The target is a pyrimidine/purine nucleoside phosphorylase from Nitrosomonadales. The binding site consists mostly of β-strands and adjoining loops, with both aromatic and polar side chains.

Target sequence: MSDRIDNVSVGKKANVFFDGKCVSHSVFFPDGSRKTVGVVLPHSKLTFNVGTPELMEISGGTCQVRIAGESGFKTYAEGSSFSVAANGSFDIHTDADAVHYVCSFG

Starting binder, a 75-residue miniprotein: SLAEYERRLRRLLDMLEQLVAAGVDDPAEYFEIWQELMRLRRAGESDPEQRALAEEYLSRLKAVFKKHGIEPGPP

Predicted complex (target, then binder):
Amino acid sequence: MSDRIDNVSVGKKANVFFDGKCVSHSVFFPDGSRKTVGVVLPHSKLTFNVGTPELMEISGGTCQVRIAGESGFKTYAEGSSFSVAANGSFDIHTDADAVHYVCSFG
Amino acid sequence: SLAEYERRLRRLLDMLEQLVAAGVDDPAEYFEIWQELMRLRRAGESDPEQRALAEEYLSRLKAVFKKHGIEPGPP
């Protein structure tokens, strides 16, 4: 699959979380739906609390993720994905490499 | 106290409505409100009255987010 998302508008102001350890931009499709395209910087240990269901697709790097309610951390590398239920949470840990992702909502 | 717990939840709703009315488009402001709501929800989870109140306010905040097209969910 292409390493680009086509035919979107991009929110100019970045989403900045945890003092810059996670940064993303919202992209908006013609049908009004939104995704975010972002990065988690190296050596980060972050917890995200979500509202709507989310699909996190890893587009670069490798991270360790623990989804609330599951027994432990699992490895997610480029080409893998994980889902978080509505009102759920996940911990994401990065090592030496930044982790790139696309997040879908809904 | 339950009254104090509700005042903290109400403050979050008030802050959200103020940001919306001001037309704030900085996701970090909305993220902070969401994170604090989750903290309060966790703090009250072992108390049935606080838990019920937190769920009520969660529903109310979500309605404001939805009405104004704001997605509080990171990342």

All structures and changes in binding here come from computation, not experiment. The binder meets the site mainly through its second helix and C-terminal loop. Each variant is built on and compared with the reference, the best design so far, which changes only where stated.

Does changing Ala28 to Phe and Gln35 to Arg make the association less stable? Yes, it is predicted to be far less stable. Both lie in helix 2, where Ala28 grazes target Val16 and Gln35 hydrogen-bonds to target Asn49. The bulkier replacements may not fit, but the variant cannot be placed reliably.

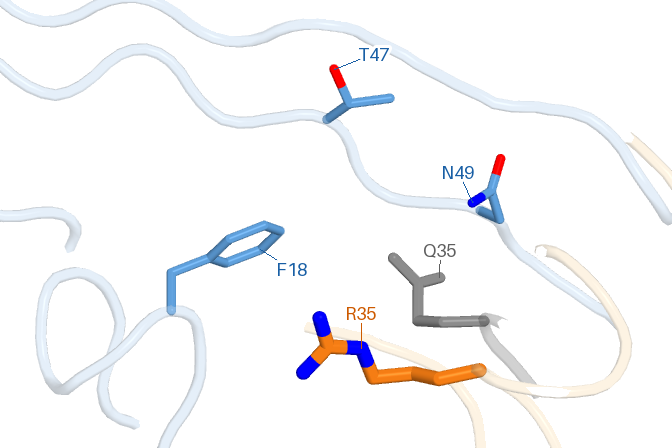
Gln35 to Arg near target Phe18, Thr47 and Asn49, with the old side chain gray, the new one orange and target residues blue. Throughout, dashed lines are the polar contacts of just the one model drawn; the text follows the consensus of the predictions, so the two can differ.

Does Pro75 to His, at the C-terminus, gain or lose affinity? Neither; predicted affinity is conserved. Proline packs against target Phe48, Met56, Phe90 and Tyr101. Histidine trades Met56 for Phe17 and Cys103 and adds a hydrogen bond to target Glu54. Binder Pro74 meanwhile loses target Phe48 and Asn49, perhaps offsetting the gains.

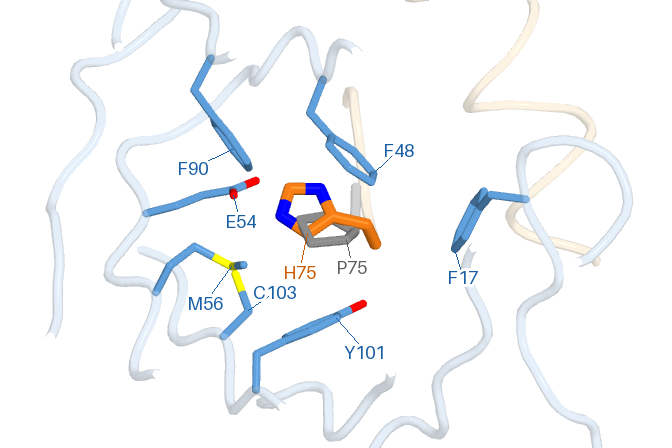
Pro75 to His among target Phe48, Glu54, Met56 and Tyr101.

How do Gln35 to Arg and Met38 to Phe affect complex formation? It is predicted to be disfavoured. Both original helix 2 residues contact target Asn49, and no dependable binding geometry emerges without them. Arg35 recurs here, but its effect is never isolated.

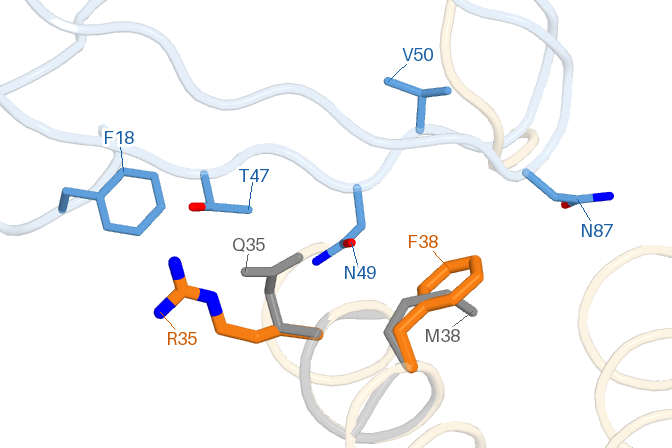
Gln35 to Arg and Met38 to Phe, overlaid on the earlier pose near target Thr47, Asn49 and Val50.

Do Ala28 to Pro, Arg42 to Lys and Pro74 to Phe destabilize the association? No, the modelled complex becomes more stable, and this variant is the new reference. Pro28 rests on target Asn15 and Phe17, which alanine does not. In the terminal loop, Phe74 keeps proline's contact with target Phe17 and exchanges Phe48 and Asn49 for Asn15, Thr36 and Phe105. Neither residue at 42 steadily touches the target. Added nonpolar packing may outweigh the lost salt bridge between binder Asp25 and target Lys13, though no single substitution can be credited.

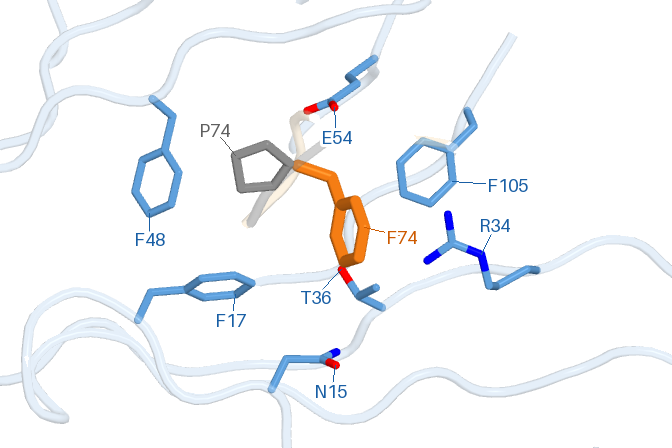
Pro74 to Phe near target Asn15, Phe17, Thr36 and Phe105.

Is affinity gained or lost with Gln35 to Val, Glu71 to Leu and Phe74 to Leu? Predicted affinity falls sharply, and the binder's position becomes uncertain. The aliphatic side chains cannot reproduce Gln35's hydrogen bonds to target Thr47 and Asn49, or those from loop residue Glu71 to target Thr52. Phe74's ring also goes, so the cause is unresolved.

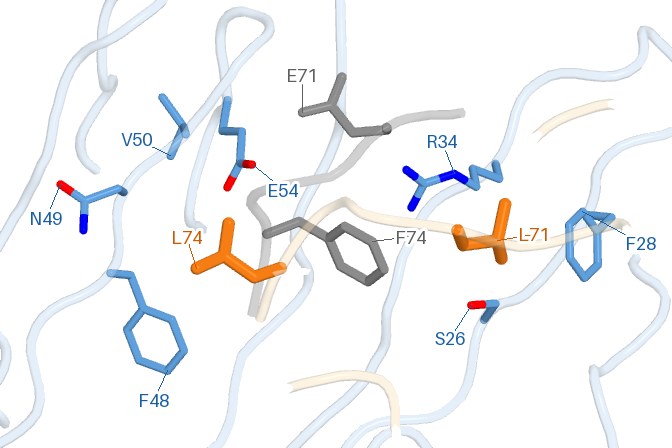
Phe74 to Leu and Glu71 to Leu near target Arg34, Phe48 and Glu54.

What do Gln35 to Glu and Phe74 to Trp do to complex formation? They are predicted to leave it essentially unaffected. Glutamate, shaped like glutamine, still hydrogen-bonds to target Asn49. Tryptophan keeps only Phe17 of the old packing partners but bonds to the backbone of target Asn49, while binder Glu71 releases target Thr52. Gains and losses seem to balance.

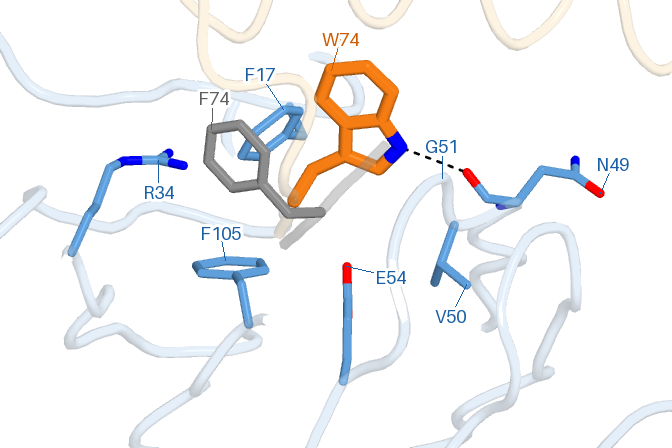
Phe74 to Trp near target Phe17, Asn49 and Glu54.

Is the association less stable with Phe31 to His, Lys62 to Asn and Pro75 to Ser? Yes, predicted stability drops. In helix 2, the more polar His31 keeps target Phe17 and Phe18 but loses Phe48. In helix 3, the shorter Asn62 loses lysine's hydrogen bond to target Asn87. Ser75 gains bonds to target Glu54 but gives up Cys103, and the new bonds apparently do not compensate.

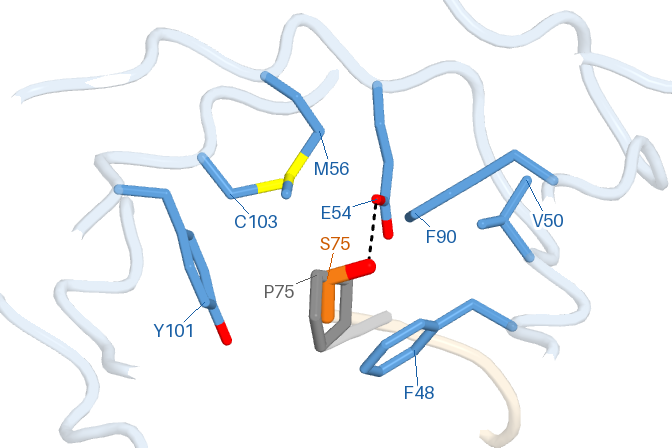
Pro75 to Ser among target Phe48, Glu54, Met56 and Tyr101.

Does the variant with Phe31 to Tyr, Met38 to Lys and Glu71 to Arg gain or lose affinity? It is predicted to lose a great deal, with no trustworthy pose. Arg71 would remove a like-charge pairing with target Glu54, but it replaces a hydrogen-bond partner of target Thr52. A hydroxyl among the target's phenylalanines, or a charge where Met38 packs, could also be costly.

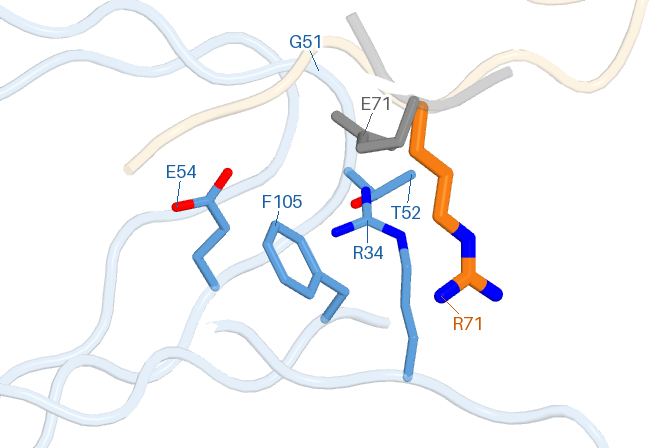
Glu71 to Arg near target Arg34, Thr52 and Glu54.

What is the effect of Gln35 to His and Phe74 to Glu on complex formation? It is predicted to be strongly disfavoured, and the binding mode is unresolved. Histidine may miss glutamine's bonds to target Asn49, while glutamate would put a charge where a ring lies against target Phe17 and Phe105.

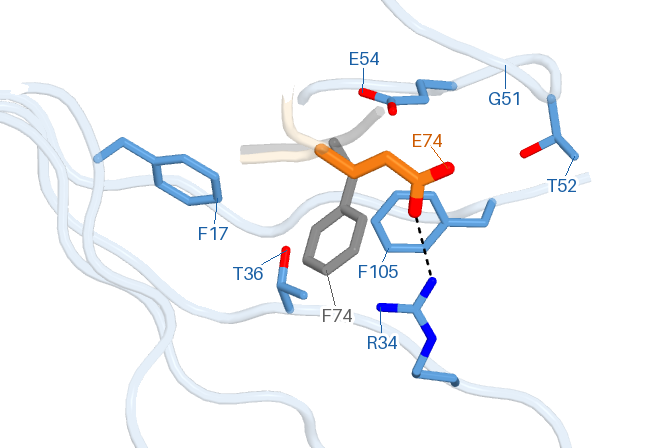
Phe74 to Glu near target Phe17, Glu54 and Phe105.

Do Phe31 to Pro and Trp34 to Asp weaken the association? Yes, greatly, according to the prediction, which yields no clear placement. Phe31 packs on three target phenylalanines, and Trp34 covers target Asn49, Val50 and Gly51 while hydrogen-bonding to the backbone there. Both rings are removed, and proline may also distort helix 2.

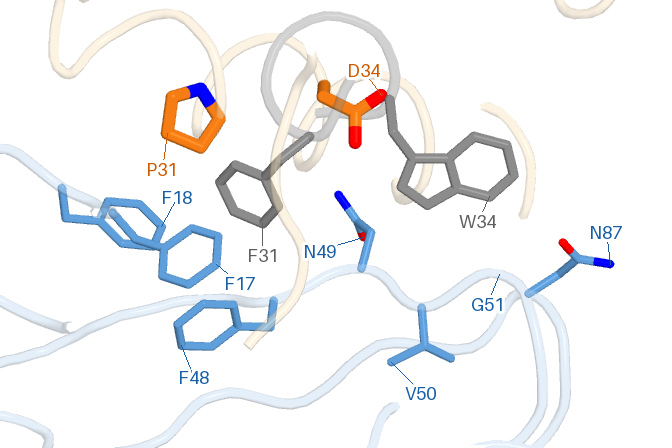
Trp34 to Asp and Phe31 to Pro near target Phe17, Phe18, Asn49 and Val50.

Do Pro28 to Ile and Phe74 to His raise or lower affinity? They lower predicted affinity. Both original residues pack on target Asn15 and Phe17. A branched side chain and a more polar ring may suit that surface less well, but the pose is too uncertain to tell.

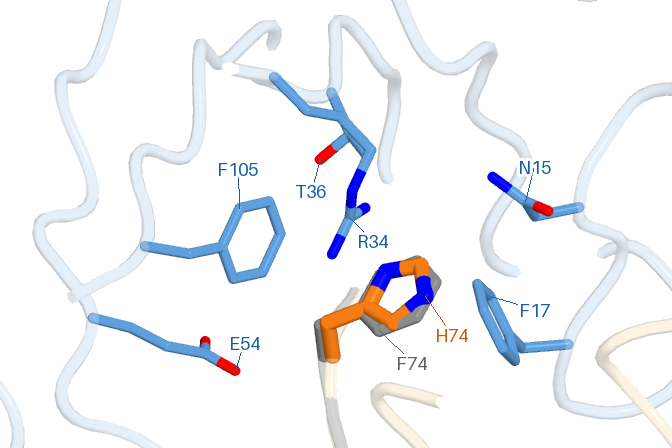
Phe74 to His near target Asn15, Phe17 and Phe105.

How does Pro75 to His affect complex formation in the present reference? Formation is predicted to be favoured, and the substitution is kept. Histidine retains proline's packing on target Phe48, Met56, Tyr101 and Cys103, adds Phe17 and Phe105, and hydrogen-bonds to Glu54 and Tyr101. Its polar ring suits this mixed pocket. The earlier neutral result suggests that the benefit depends on neighbours, perhaps residue 74.

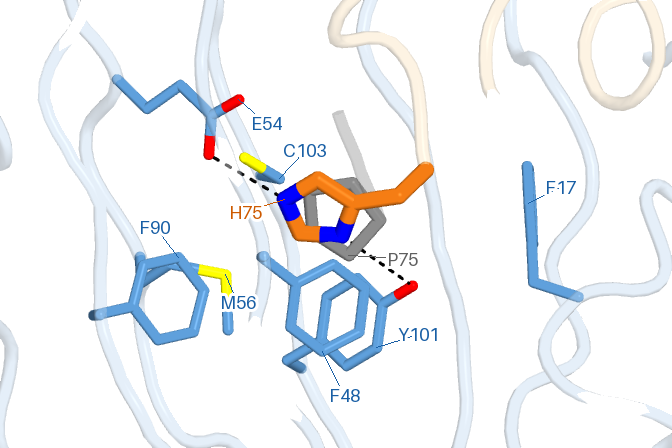
Pro75 to His among target Phe17, Phe48, Glu54 and Tyr101.

Do Arg39 to Glu and Phe74 to Ala make the association less stable? No, computed stability rises, and both join the reference. In helix 2, Arg39 has no lasting contact, whereas Glu39 hydrogen-bonds to target Asn49, as binder Lys42 now does too. Phe74, by this point packing on target Arg34 and Phe105, gives way to an alanine touching only Phe105. The new bonds may explain the gain, and a ring at 74 appears dispensable here.

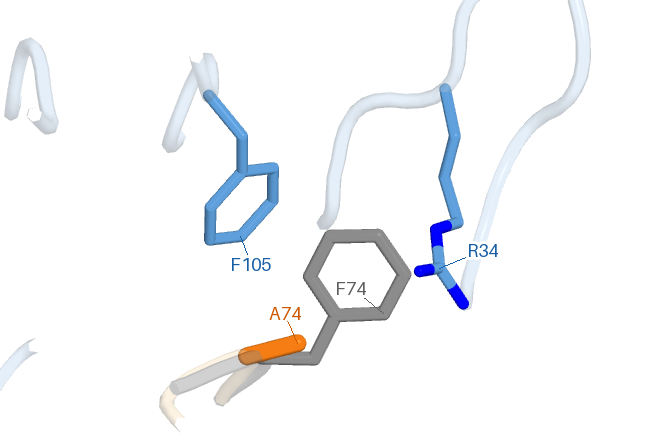
Phe74 to Ala beside target Arg34 and Phe105.

Is affinity gained or lost with Pro27 to Glu and Glu36 to Arg, both in helix 2? The prediction is a loss. Glu27 keeps proline's contact with target Asn15 and adds a salt bridge to target Arg34, while position 36 stays out of steady contact. Binder Glu39 and Lys42 both lose their bonds to target Asn49, which may matter more than the added charge pairing.

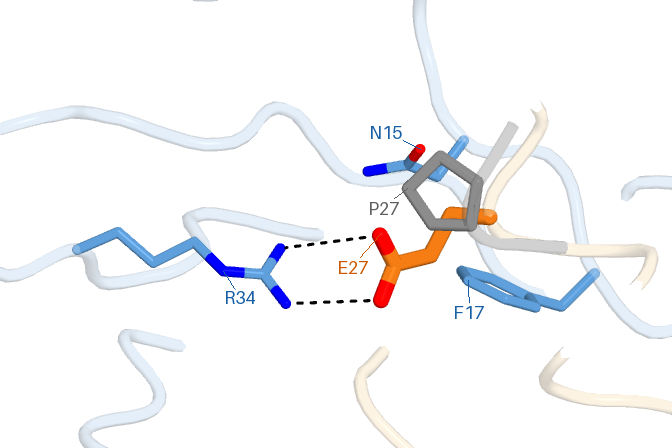
Pro27 to Glu near target Asn15, Phe17 and Arg34.

What does Met38 to Leu do to complex formation? It is predicted to be strongly disfavoured. Leucine still packs on target Asn49, but binder Lys42 loses its bond there, while binder Gln35 gains one to the backbone of target Thr47. Methionine's flexible, unbranched chain may fit better, though these small shifts hardly explain so large a drop.

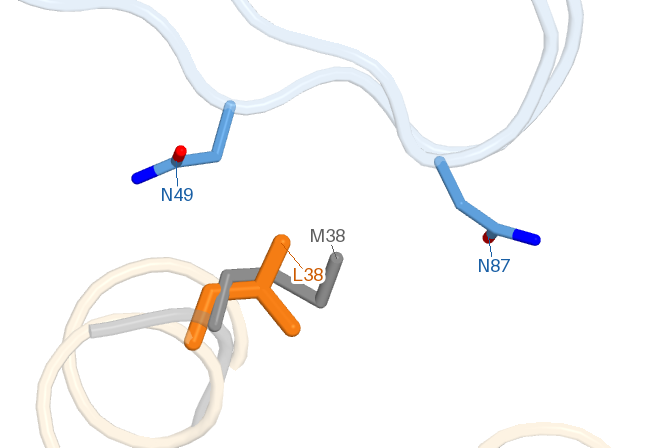
Met38 to Leu beside target Asn49 and Asn87.

Does Leu61 to Met destabilize the association? No, predicted stability is about the same, and leucine stays. Neither side chain at this helix 3 position has a steady target contact.

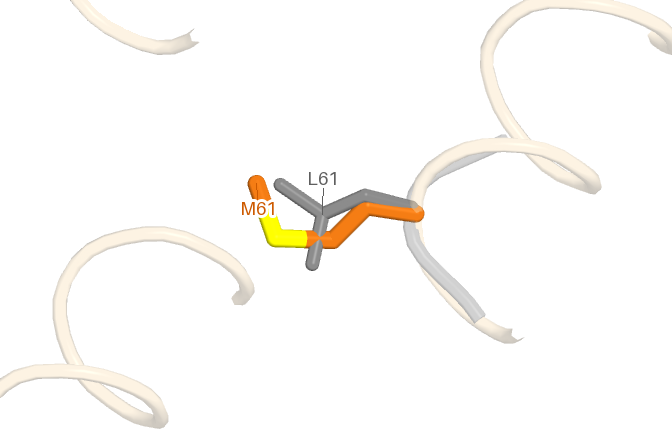
Leu61 to Met, with no target residue close enough to be drawn.

The best design carries Ala28 to Pro, Arg39 to Glu, Arg42 to Lys, Pro74 to Ala and Pro75 to His. It is predicted to bind far better than the start, with a confidently modelled interface.

Final binder: SLAEYERRLRRLLDMLEQLVAAGVDDPPEYFEIWQELMELRKAGESDPEQRALAEEYLSRLKAVFKKHGIEPGAH

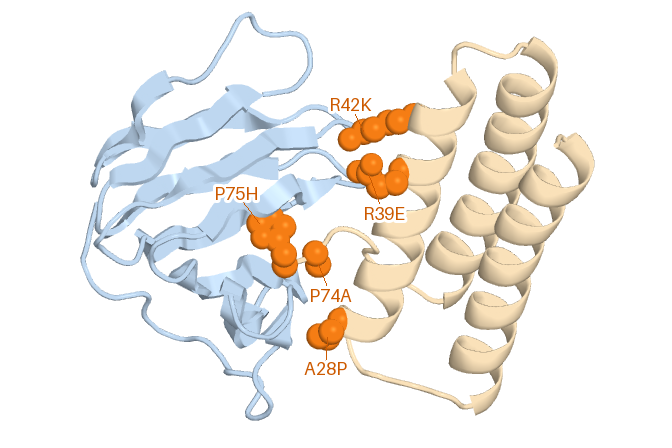
The final complex, with the target pale blue, the binder pale orange and side chains that differ from the start as orange spheres.

The predictions favour a binder that covers the target's Asn15 to Phe18 stretch with nonpolar rings, at Pro27, Pro28 and Phe31, and lays Trp34 over target Asn49 to Gly51. They favour surrounding target Asn49 with hydrogen-bonding side chains at 35, 39 and 42 and methionine at 38, while binder Lys62 reaches target Asn87. At the C-terminus, His75 supplies both packing and hydrogen bonds to the pocket around target Phe48, Glu54 and Tyr101, and alanine suffices at 74.

The clearest thing to avoid is leucine at 38. Evidence from combined substitutions also argues against removing the rings at 31 and 34, straying from glutamine or glutamate at 35, or gaining salt bridges at the expense of the bonds to target Asn49.